# Editing a nanobody against a gamma-butyrobetaine hydroxylase-like domain

The target is a gamma-butyrobetaine hydroxylase-like N-terminal domain-containing protein.

Target sequence: MNEQQVQIKDTEIVNDYLLIQWTDETDSVISLRMMRDNCPCASCAGEKDVLGNVYKGPPLKMTAQSYQLKGLQPVGYYGLRPFWADSHTTGIYTIELLKELAAAE

Starting nanobody, numbered sequentially rather than by an antibody scheme: QVQLVESGGGSVQAGGSLRLSCAASGKTFLILHTGWFRQAPGKEREGVAALRKLRGSTYYADSVKGRFTVSLDNAKNTVYLQMNSLKPEDTALYYCAAALGDKRLSLDESDYDYWGQGTQVTVSA

Predicted structure:
Amino acid sequence: MNEQQVQIKDTEIVNDYLLIQWTDETDSVISLRMMRDNCPCASCAGEKDVLGNVYKGPPLKMTAQSYQLKGLQPVGYYGLRPFWADSHTTGIYTIELLKELAAAE
Amino acid sequence: QVQLVESGGGSVQAGGSLRLSCAASGKTFLILHTGWFRQAPGKEREGVAALRKLRGSTYYADSVKGRFTVSLDNAKNTVYLQMNSLKPEDTALYYCAAALGDKRLSLDESDYDYWGQGTQVTVSA
């Protein structure tokens, strides 16, 4: 059986980093800058058309608040939704993306 | 790259106290667990205490429970080992070690990726 899927057990913000505890008792760390710079929402990452072309709107105006969290909400068992201090709230980070970003650190 | 430097070792009489420091430098945000180990002359190195950065969870060897306390100052990237009620059998070279990546909180030295050079603690009767 597939007993190897992990879920998020706990999170904590320490300095400018997100710490994640997984259900298999391992941990990950991602910088808040890495998270914000790789926000998966349509405004940040763009949308793909049926041909695979990525369409993005104008660049967002980033401030220091764009890299600070006001909150962090679980989304089911499969992701996190940050609430950034610049009021950006549209990114949902899946477990797969969180693992990818942690590995890229 | 992570570097660890221990300090605070010295000589003390039994019943005394010492505080060891482990200062981390480099990509310190990657450190997820820190452990303290010790090696007495002629003996194998043994785990003493460990700390998980997330929530500050701790784990101690039975021989030091109630006497030693590990703590972390995230702002200074420094882990401390407060050693109270010291005994002659606590005499050893003390090492700090750091675990990155996919590791568990443990007193097993094989779970640690980076090591300091050690600081000597001597407890006289």
């Amino acid at each position: 059986m597939n007993e190897q899927q992990v879920q998020i057990k706990d999170t904590e913000i320490v300095n400018d980093y997100l710490l994640i505890q997984w259900t298999d008792e391992t941990d990950s760390v991602i910088s808040l800058r890495m998270m914000r710079d790789n926000c998966p929402c349509a405004s940040c990452a763009g949308e793909k058309d049926v041909l695979g072309n990525v369409y993005k709107g104008p660049p967002l105006k980033m401030t220091a608040q764009s890299y600070q969290l006001k909150g962090l909400q679980p989304v089911g068992y499969y992701g996190l939704r940050p609430f950034w201090a610049d009021s950006h709230t549209t990114g949902i980070y899946t477990i797969e993306l969180l693992k990818e970003l942690a590995a890229a650190e | 790259q992570v570097q660890l430097v221990e300090s605070g070792g010295g000589s003390v009489q039994a019943g005394g106290s010492l505080r060891l420091s482990c200062a981390a430098s480099g990509k310190t945000f990657l450190i997820l667990h820190t452990g303290w180990f010790r090696q007495a002359p002629g003996k194998e190195r043994e785990g003493v205490a460990a700390l998980r950065k997330l929530r500050g969870s701790t784990y101690y060897a039975d021989s030091v429970k109630g006497r030693f306390t590990v703590s972390l100052d995230n702002a200074k990237n420094t882990v401390y080992l407060q050693m109270n009620s010291l005994k002659p059998e606590d005499t050893a070279l003390y090492y700090c070690a750091a675990a990155l990546g996919d590791k568990r909180l443990s007193l097993d030295e094989s779970d640690y990726d980076y090591w300091g050079q050690g600081t000597q603690v001597t407890v006289s009767a």

All structures and binding outcomes here are computational predictions, and none has been measured.

## The rim of the interface in CDR3 and CDR1

The first edit, D102L, is computed to be strongly unfavorable. The binder's Asp102, in CDR3, only grazes target Thr26, yet with leucine there the nanobody has no reliable predicted placement. So light a contact does not explain the loss, though a branched, greasy side chain may fit poorly here. The starting sequence remains the best design so far.

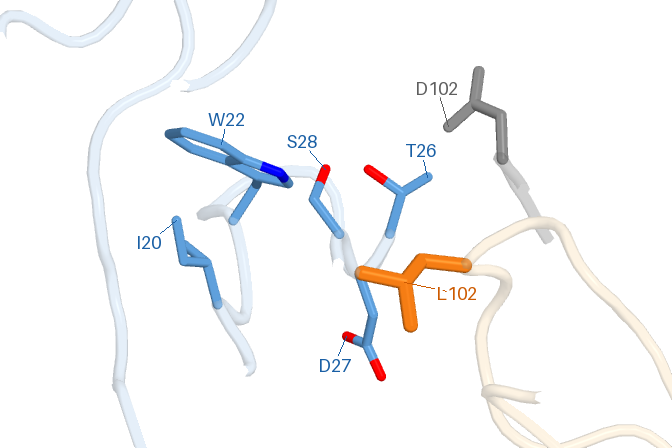
D102L near target Thr26, Asp27 and Ser28, with the old side chain in gray, the new one in orange and target residues in blue. Only one of the repeated predictions is pictured each time, with dashes for its possible hydrogen bonds; the text goes by what most predictions agree on, which may be fewer bonds.

In CDR1, L30Y is also computed to be very unfavorable and is dropped. The binder's Leu30 brushes target Val29 and Glu105, while the tyrosine variant finds no convincing fit. Perhaps the loops, as they stand, cannot accommodate the larger ring.

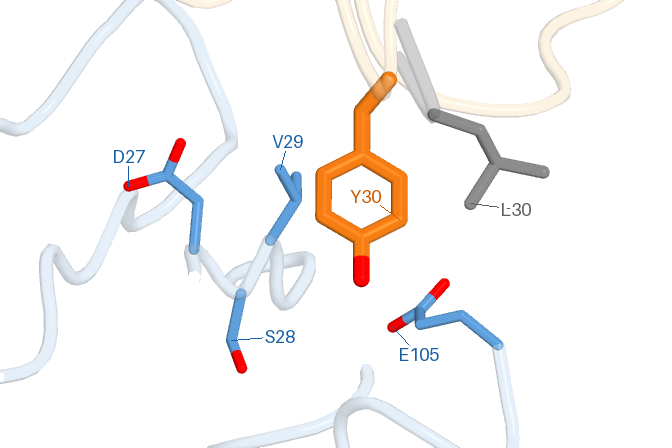
L30Y beside target Val29 and Glu105.

## The loops along the target's strands

Combining F29I, L54F and R55D gives a strongly unfavorable prediction, and none is kept. The binder's Phe29 rests against target Tyr17 and Glu105. In CDR2, Leu54 nestles among target Asp10, Leu19, Ile20 and Gln21, and Arg55 forms a salt bridge with that same Asp10. Aspartate at 55 would turn attraction into repulsion, one plausible reason the variant has no dependable binding mode.

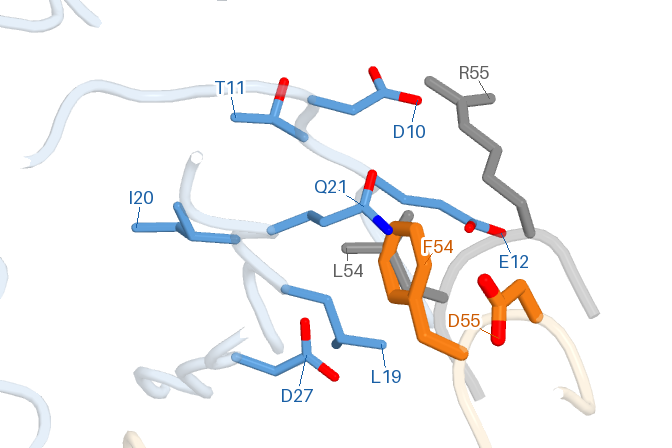
L54F and R55D with target Asp10, Glu12, Leu19 and Gln21.

The variant with F29Y, D102Y and K103Y is computed to be far less favorable than the start and is set aside. It adds a hydroxyl to the ring facing target Tyr17, and puts bulky rings where CDR3 only skims target Glu25, Thr26 and Asp27. The resulting complex is too uncertain to show which change matters.

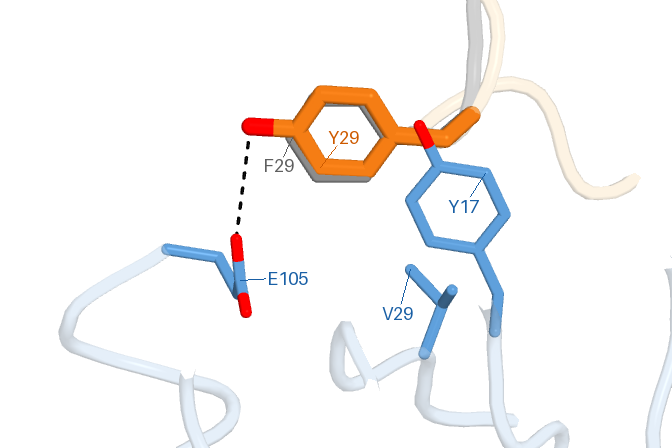
F29Y among target Tyr17, Val29 and Glu105.

For L30G, L32N and L54Y together, the computed result is sharply unfavorable, so all three leucines stay. The binder's Leu32 lies across target Asp27, Ser28 and Val29. Making it polar, removing the side chain at 30 and enlarging the one at 54 could each disturb packing, but no clear structure emerges to tell them apart.

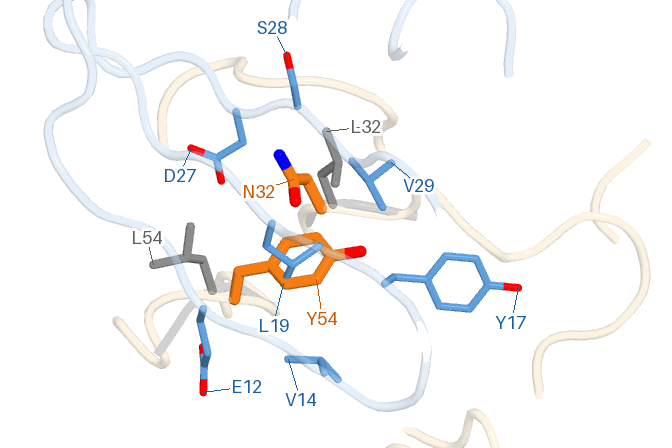
L54Y and L32N near target Glu12, Leu19, Asp27 and Val29.

## CDR2, CDR3 and the acidic surface

R55I, D102V and R104G are computed to be highly unfavorable as a set and are discarded. Besides its salt bridge, the binder's Arg55 hydrogen-bonds to the backbone of target Thr11 and lies against target Glu12, which it also bonds through its own backbone. The binder's Arg104 leans on target Glu25. Removing both positive charges from this acidic neighborhood may be why the variant fails to settle.

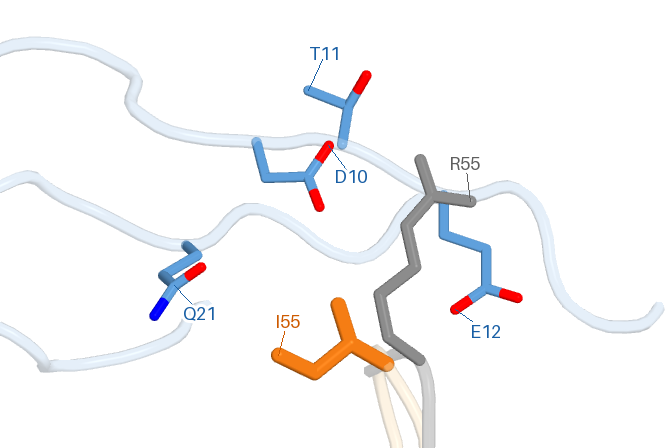
R55I facing target Asp10, Thr11 and Glu12.

With R52Y, R55D and D102E, the prediction is again strongly unfavorable, and the starting design stands. The binder's Arg52 makes a salt bridge with target Asp27 and a hydrogen bond to the backbone of target Glu25. Neither tyrosine at 52 nor aspartate at 55 can pair with a negative charge as arginine does, and no trustworthy contacts replace the old ones.

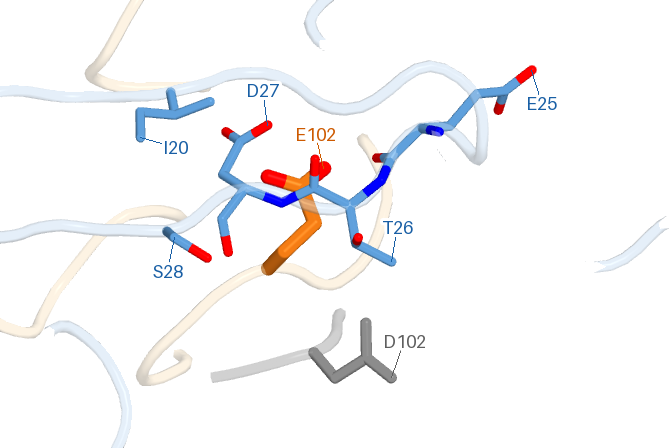
D102E alongside target Glu25, Thr26 and Asp27.

A variant carrying L54K, R55K and G101I is computed to be very unfavorable and goes no further. It puts a charge against target Leu19 and Ile20, shortens the partner of target Asp10, and adds bulk where the binder's Gly101 just reaches target Asp27. Any of these could account for its uncertain placement.

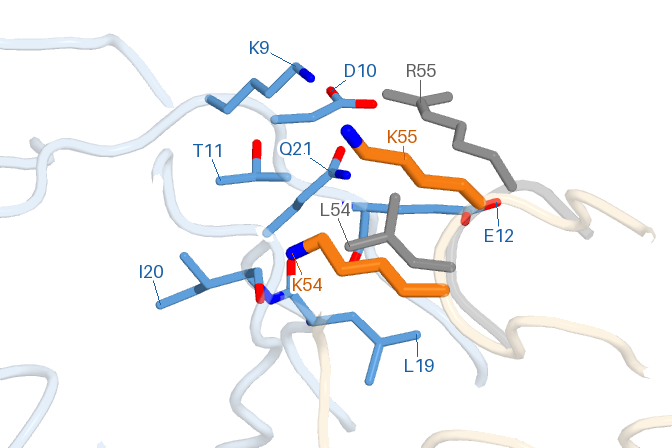
L54K and R55K near target Asp10, Glu12, Leu19 and Ile20.

R55K alone is computed to be strongly unfavorable too, so Arg55 stays. Lysine preserves the charge, but the predicted complex loses its definition. The likely lesson is that arginine's reach and flat, hydrogen-bonding guanidinium group are needed to engage target Asp10 and the Thr11 backbone together.

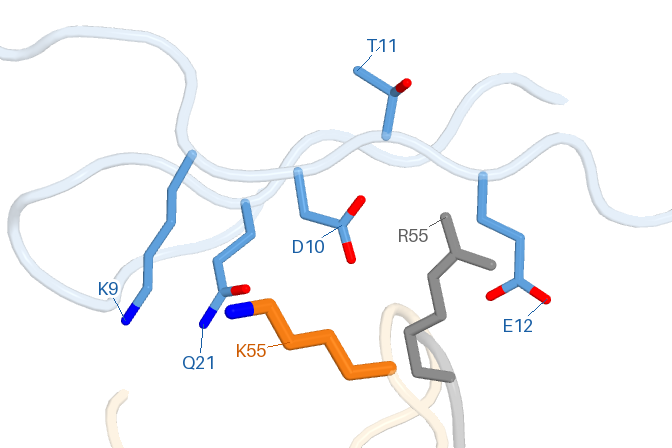
R55K with target Lys9, Asp10, Thr11 and Glu12.

The computed effect of R52Y, K53Y and R104H is heavily unfavorable, and the edits are left behind. Rings replace flexible, positive side chains that meet target Asp27, Leu19 and Glu25, respectively. No firm arrangement is predicted, possibly because of the lost charge, the altered shapes or both.

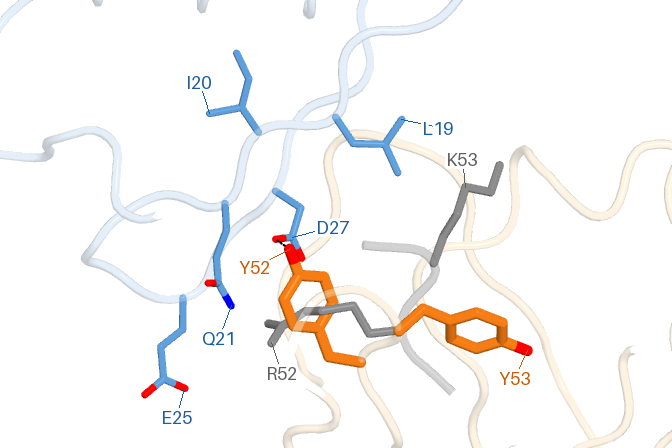
R52Y and K53Y beside target Leu19, Glu25 and Asp27.

F29R, R52Q and R104K together come out as very unfavorable in the calculation and are not retained. The binder gives up its aromatic partner for target Tyr17, and neutral glutamine cannot keep the salt bridge to target Asp27. Where the new side chains would sit is unclear.

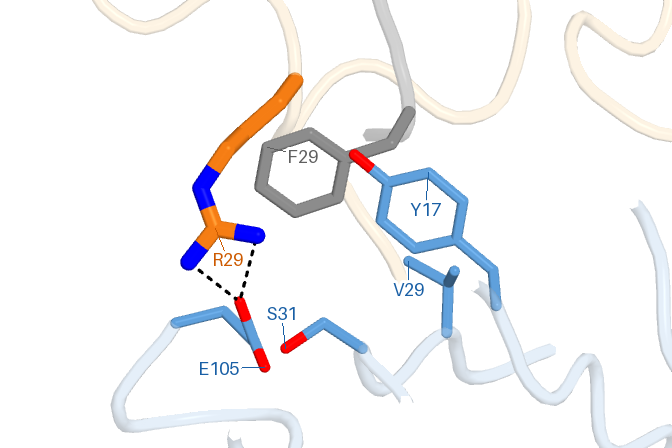
F29R near target Tyr17, Val29 and Glu105.

Next, R52G, R55K and R104F are computed to be far less favorable than the start, which stays in place. The arginines facing target Asp27, Asp10 and Glu25 all disappear, along with any credible docking. R55K is damaging by itself, so this says little about the other two edits.

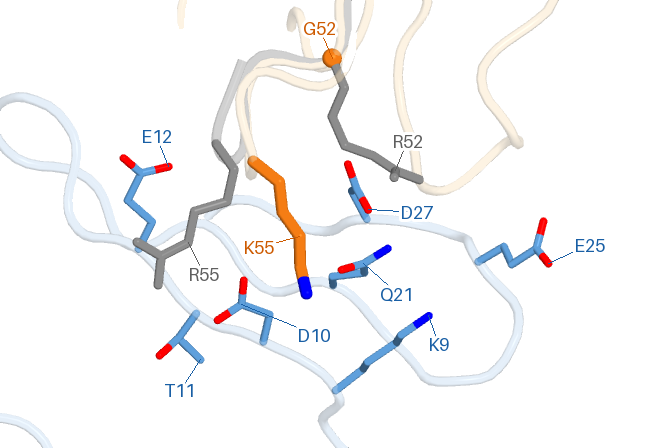
R55K and R52G with target Asp10, Glu12, Glu25 and Asp27.

## CDR3 and its neighbors around target Asp27

The combination of L30N, R55V and D102Y is computed to be strongly unfavorable and is dropped. Binder positions 30 and 102 have little contact to lose, whereas valine at 55 cannot reproduce arginine's bridge to target Asp10. Still, single edits at each of these positions have already unsettled the complex, so any could do so here.

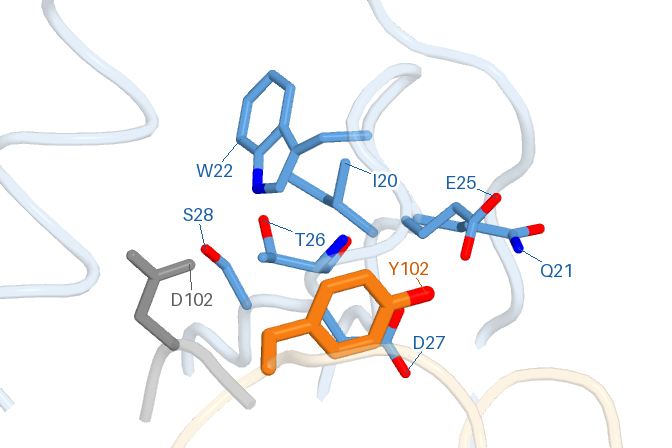
D102Y near target Trp22, Thr26 and Asp27.

D102G is computed to be favorable, and this variant becomes the best design so far. Where aspartate only grazed target Thr26, the binder's Gly102 forms a backbone-to-backbone hydrogen bond with target Asp27. Shedding the side chain probably lets the loop approach the strand, and it also removes a negative charge near an acidic surface. That reading fits the poor showing of variants with leucine, tyrosine, valine or glutamate here.

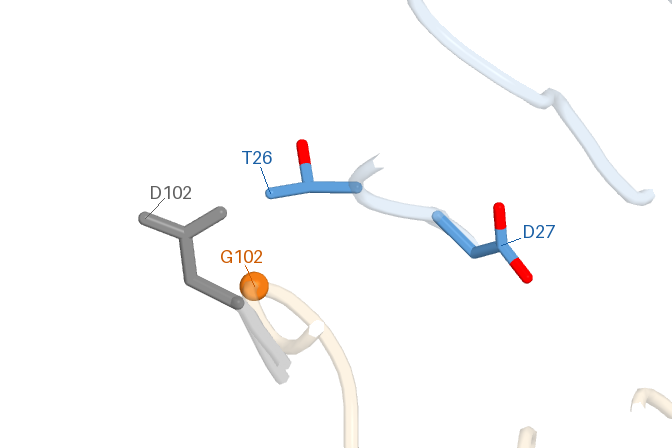
D102G beside target Thr26 and Asp27.

Added to that design, F29E, G101Q and K103R give a favorable prediction, and all three are carried forward. The binder's Glu29 keeps the contact with target Tyr17 but loses the one with Glu105. Gln101, replacing a glycine that hardly met the target, lies against target Ser28, Val29 and Ala102 and hydrogen-bonds to the backbones of the latter two.

The binder's Arg103 trades lysine's glancing contacts for a main-chain hydrogen bond with the backbone of target Asp27. In CDR1, Leu30 now presses on target Glu105, and Leu32 reaches target Leu19. The closer CDR3 pairing plausibly helps, but no single edit can take the credit.

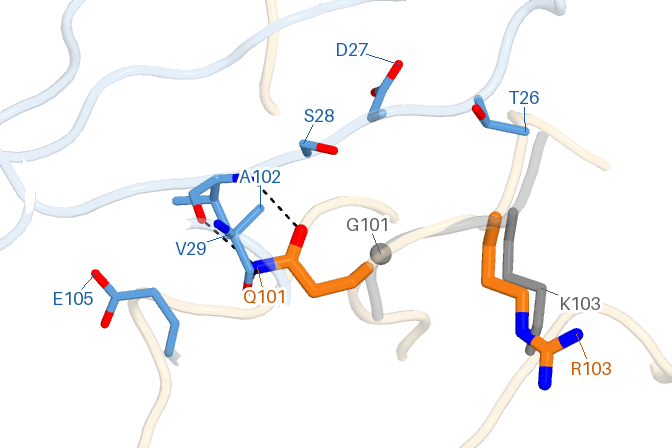
G101Q and K103R with target Asp27, Ser28, Val29 and Ala102.

## Where the loops meet strand and helix

R52F, R55L and Q101L are computed to be highly unfavorable against the best design so far, and none is adopted. Hydrophobic side chains cannot supply the salt bridges to target Asp27 and Asp10, or glutamine's hydrogen bonds to target Val29 and Ala102. Losing these polar anchors probably explains why the variant has no well-defined position.

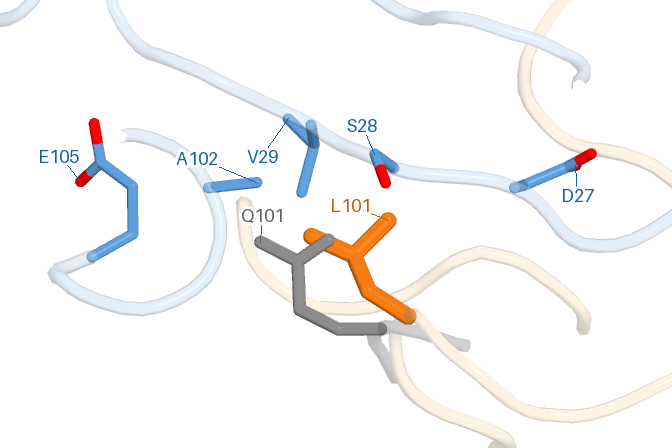
Q101L near target Ser28, Val29 and Ala102.

For L30P, L54I and R103M, the prediction is strongly unfavorable, leaving the best design so far unchanged. Proline constrains CDR1 where Leu30 meets target Val29 and Glu105, and isoleucine changes the shape presented to target Leu19 and Ile20. Methionine could in principle keep Arg103's backbone bond, but lacks its charge. Without a reliable complex, the cause stays open.

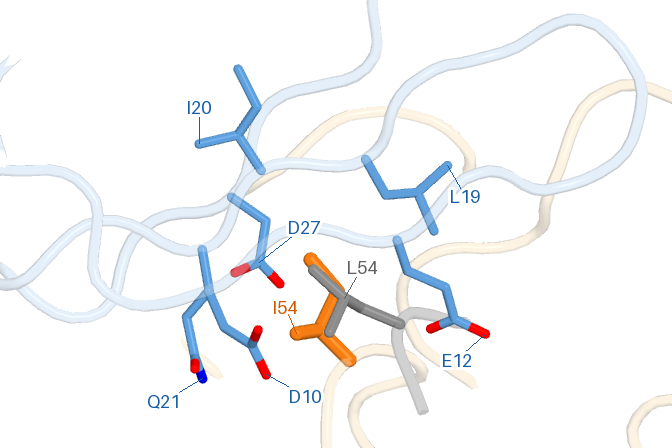
L54I among target Asp10, Leu19, Ile20 and Gln21.

T28P, L30Y and L100G together are computed to be favorable and are kept. The binder's Tyr30 retains leucine's contacts with target Val29 and Glu105, adds packing against Tyr17 and hydrogen-bonds to Glu105. Binder position 28 has no lasting target contact before or after, while Gly100 newly brushes target Asp27. The binder's Leu54 also picks up target Glu12.

L30Y alone is very unfavorable in the starting design, so its effect evidently depends on context. Pro28, Gly100 or the edits kept earlier may arrange the loops to suit the ring.

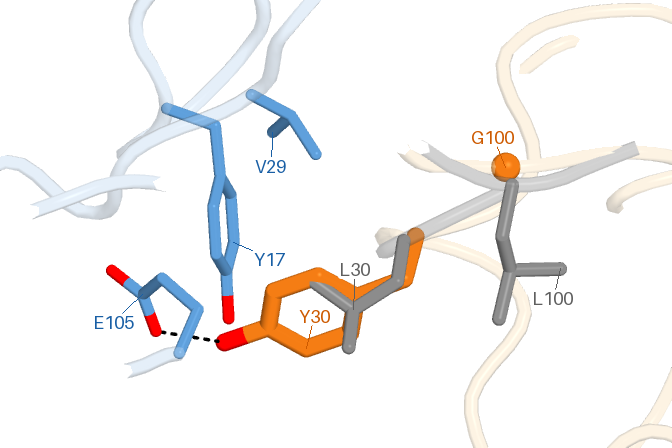
L30Y and L100G with target Tyr17, Val29 and Glu105.

## The whole interface

The best design overall carries T28P, F29E, L30Y, L100G, G101Q, D102G and K103R. It is computed to be far more favorable than the start, with a confidently predicted interface.

Final sequence: QVQLVESGGGSVQAGGSLRLSCAASGKPEYILHTGWFRQAPGKEREGVAALRKLRGSTYYADSVKGRFTVSLDNAKNTVYLQMNSLKPEDTALYYCAAAGQGRRLSLDESDYDYWGQGTQVTVSA

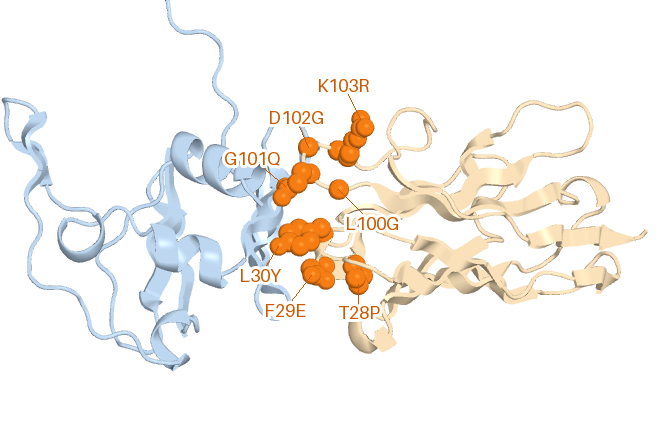
The whole final complex, with the target in pale blue, the binder in pale orange and side chains that differ from the start as orange spheres.

The predictions favor a binder that meets this target's acidic strands with arginine: Arg55 for target Asp10 and Arg52 for target Asp27. The evidence is clearest at 55, where even lysine falls short, while 52 is only edited alongside other positions. The binder's Leu32 and Leu54 provide aliphatic packing around target Leu19. Its unedited His33 hydrogen-bonds to target Asp27, and Arg104 ends up bonding to the backbone of target Asp24.

In CDR3, the predictions favor glycine at 102, with the main chain of 102 and 103 paired to target Asp27, and a polar glutamine at 101 reaching the target's backbone. Tyrosine at binder position 30 suits target Tyr17, Val29 and Glu105, but only in the edited surroundings. The changes to avoid are replacing the CDR2 arginines, putting bulk at binder position 102 and, on the less direct evidence of combined edits, reshaping the packing leucines or making the polar anchors hydrophobic.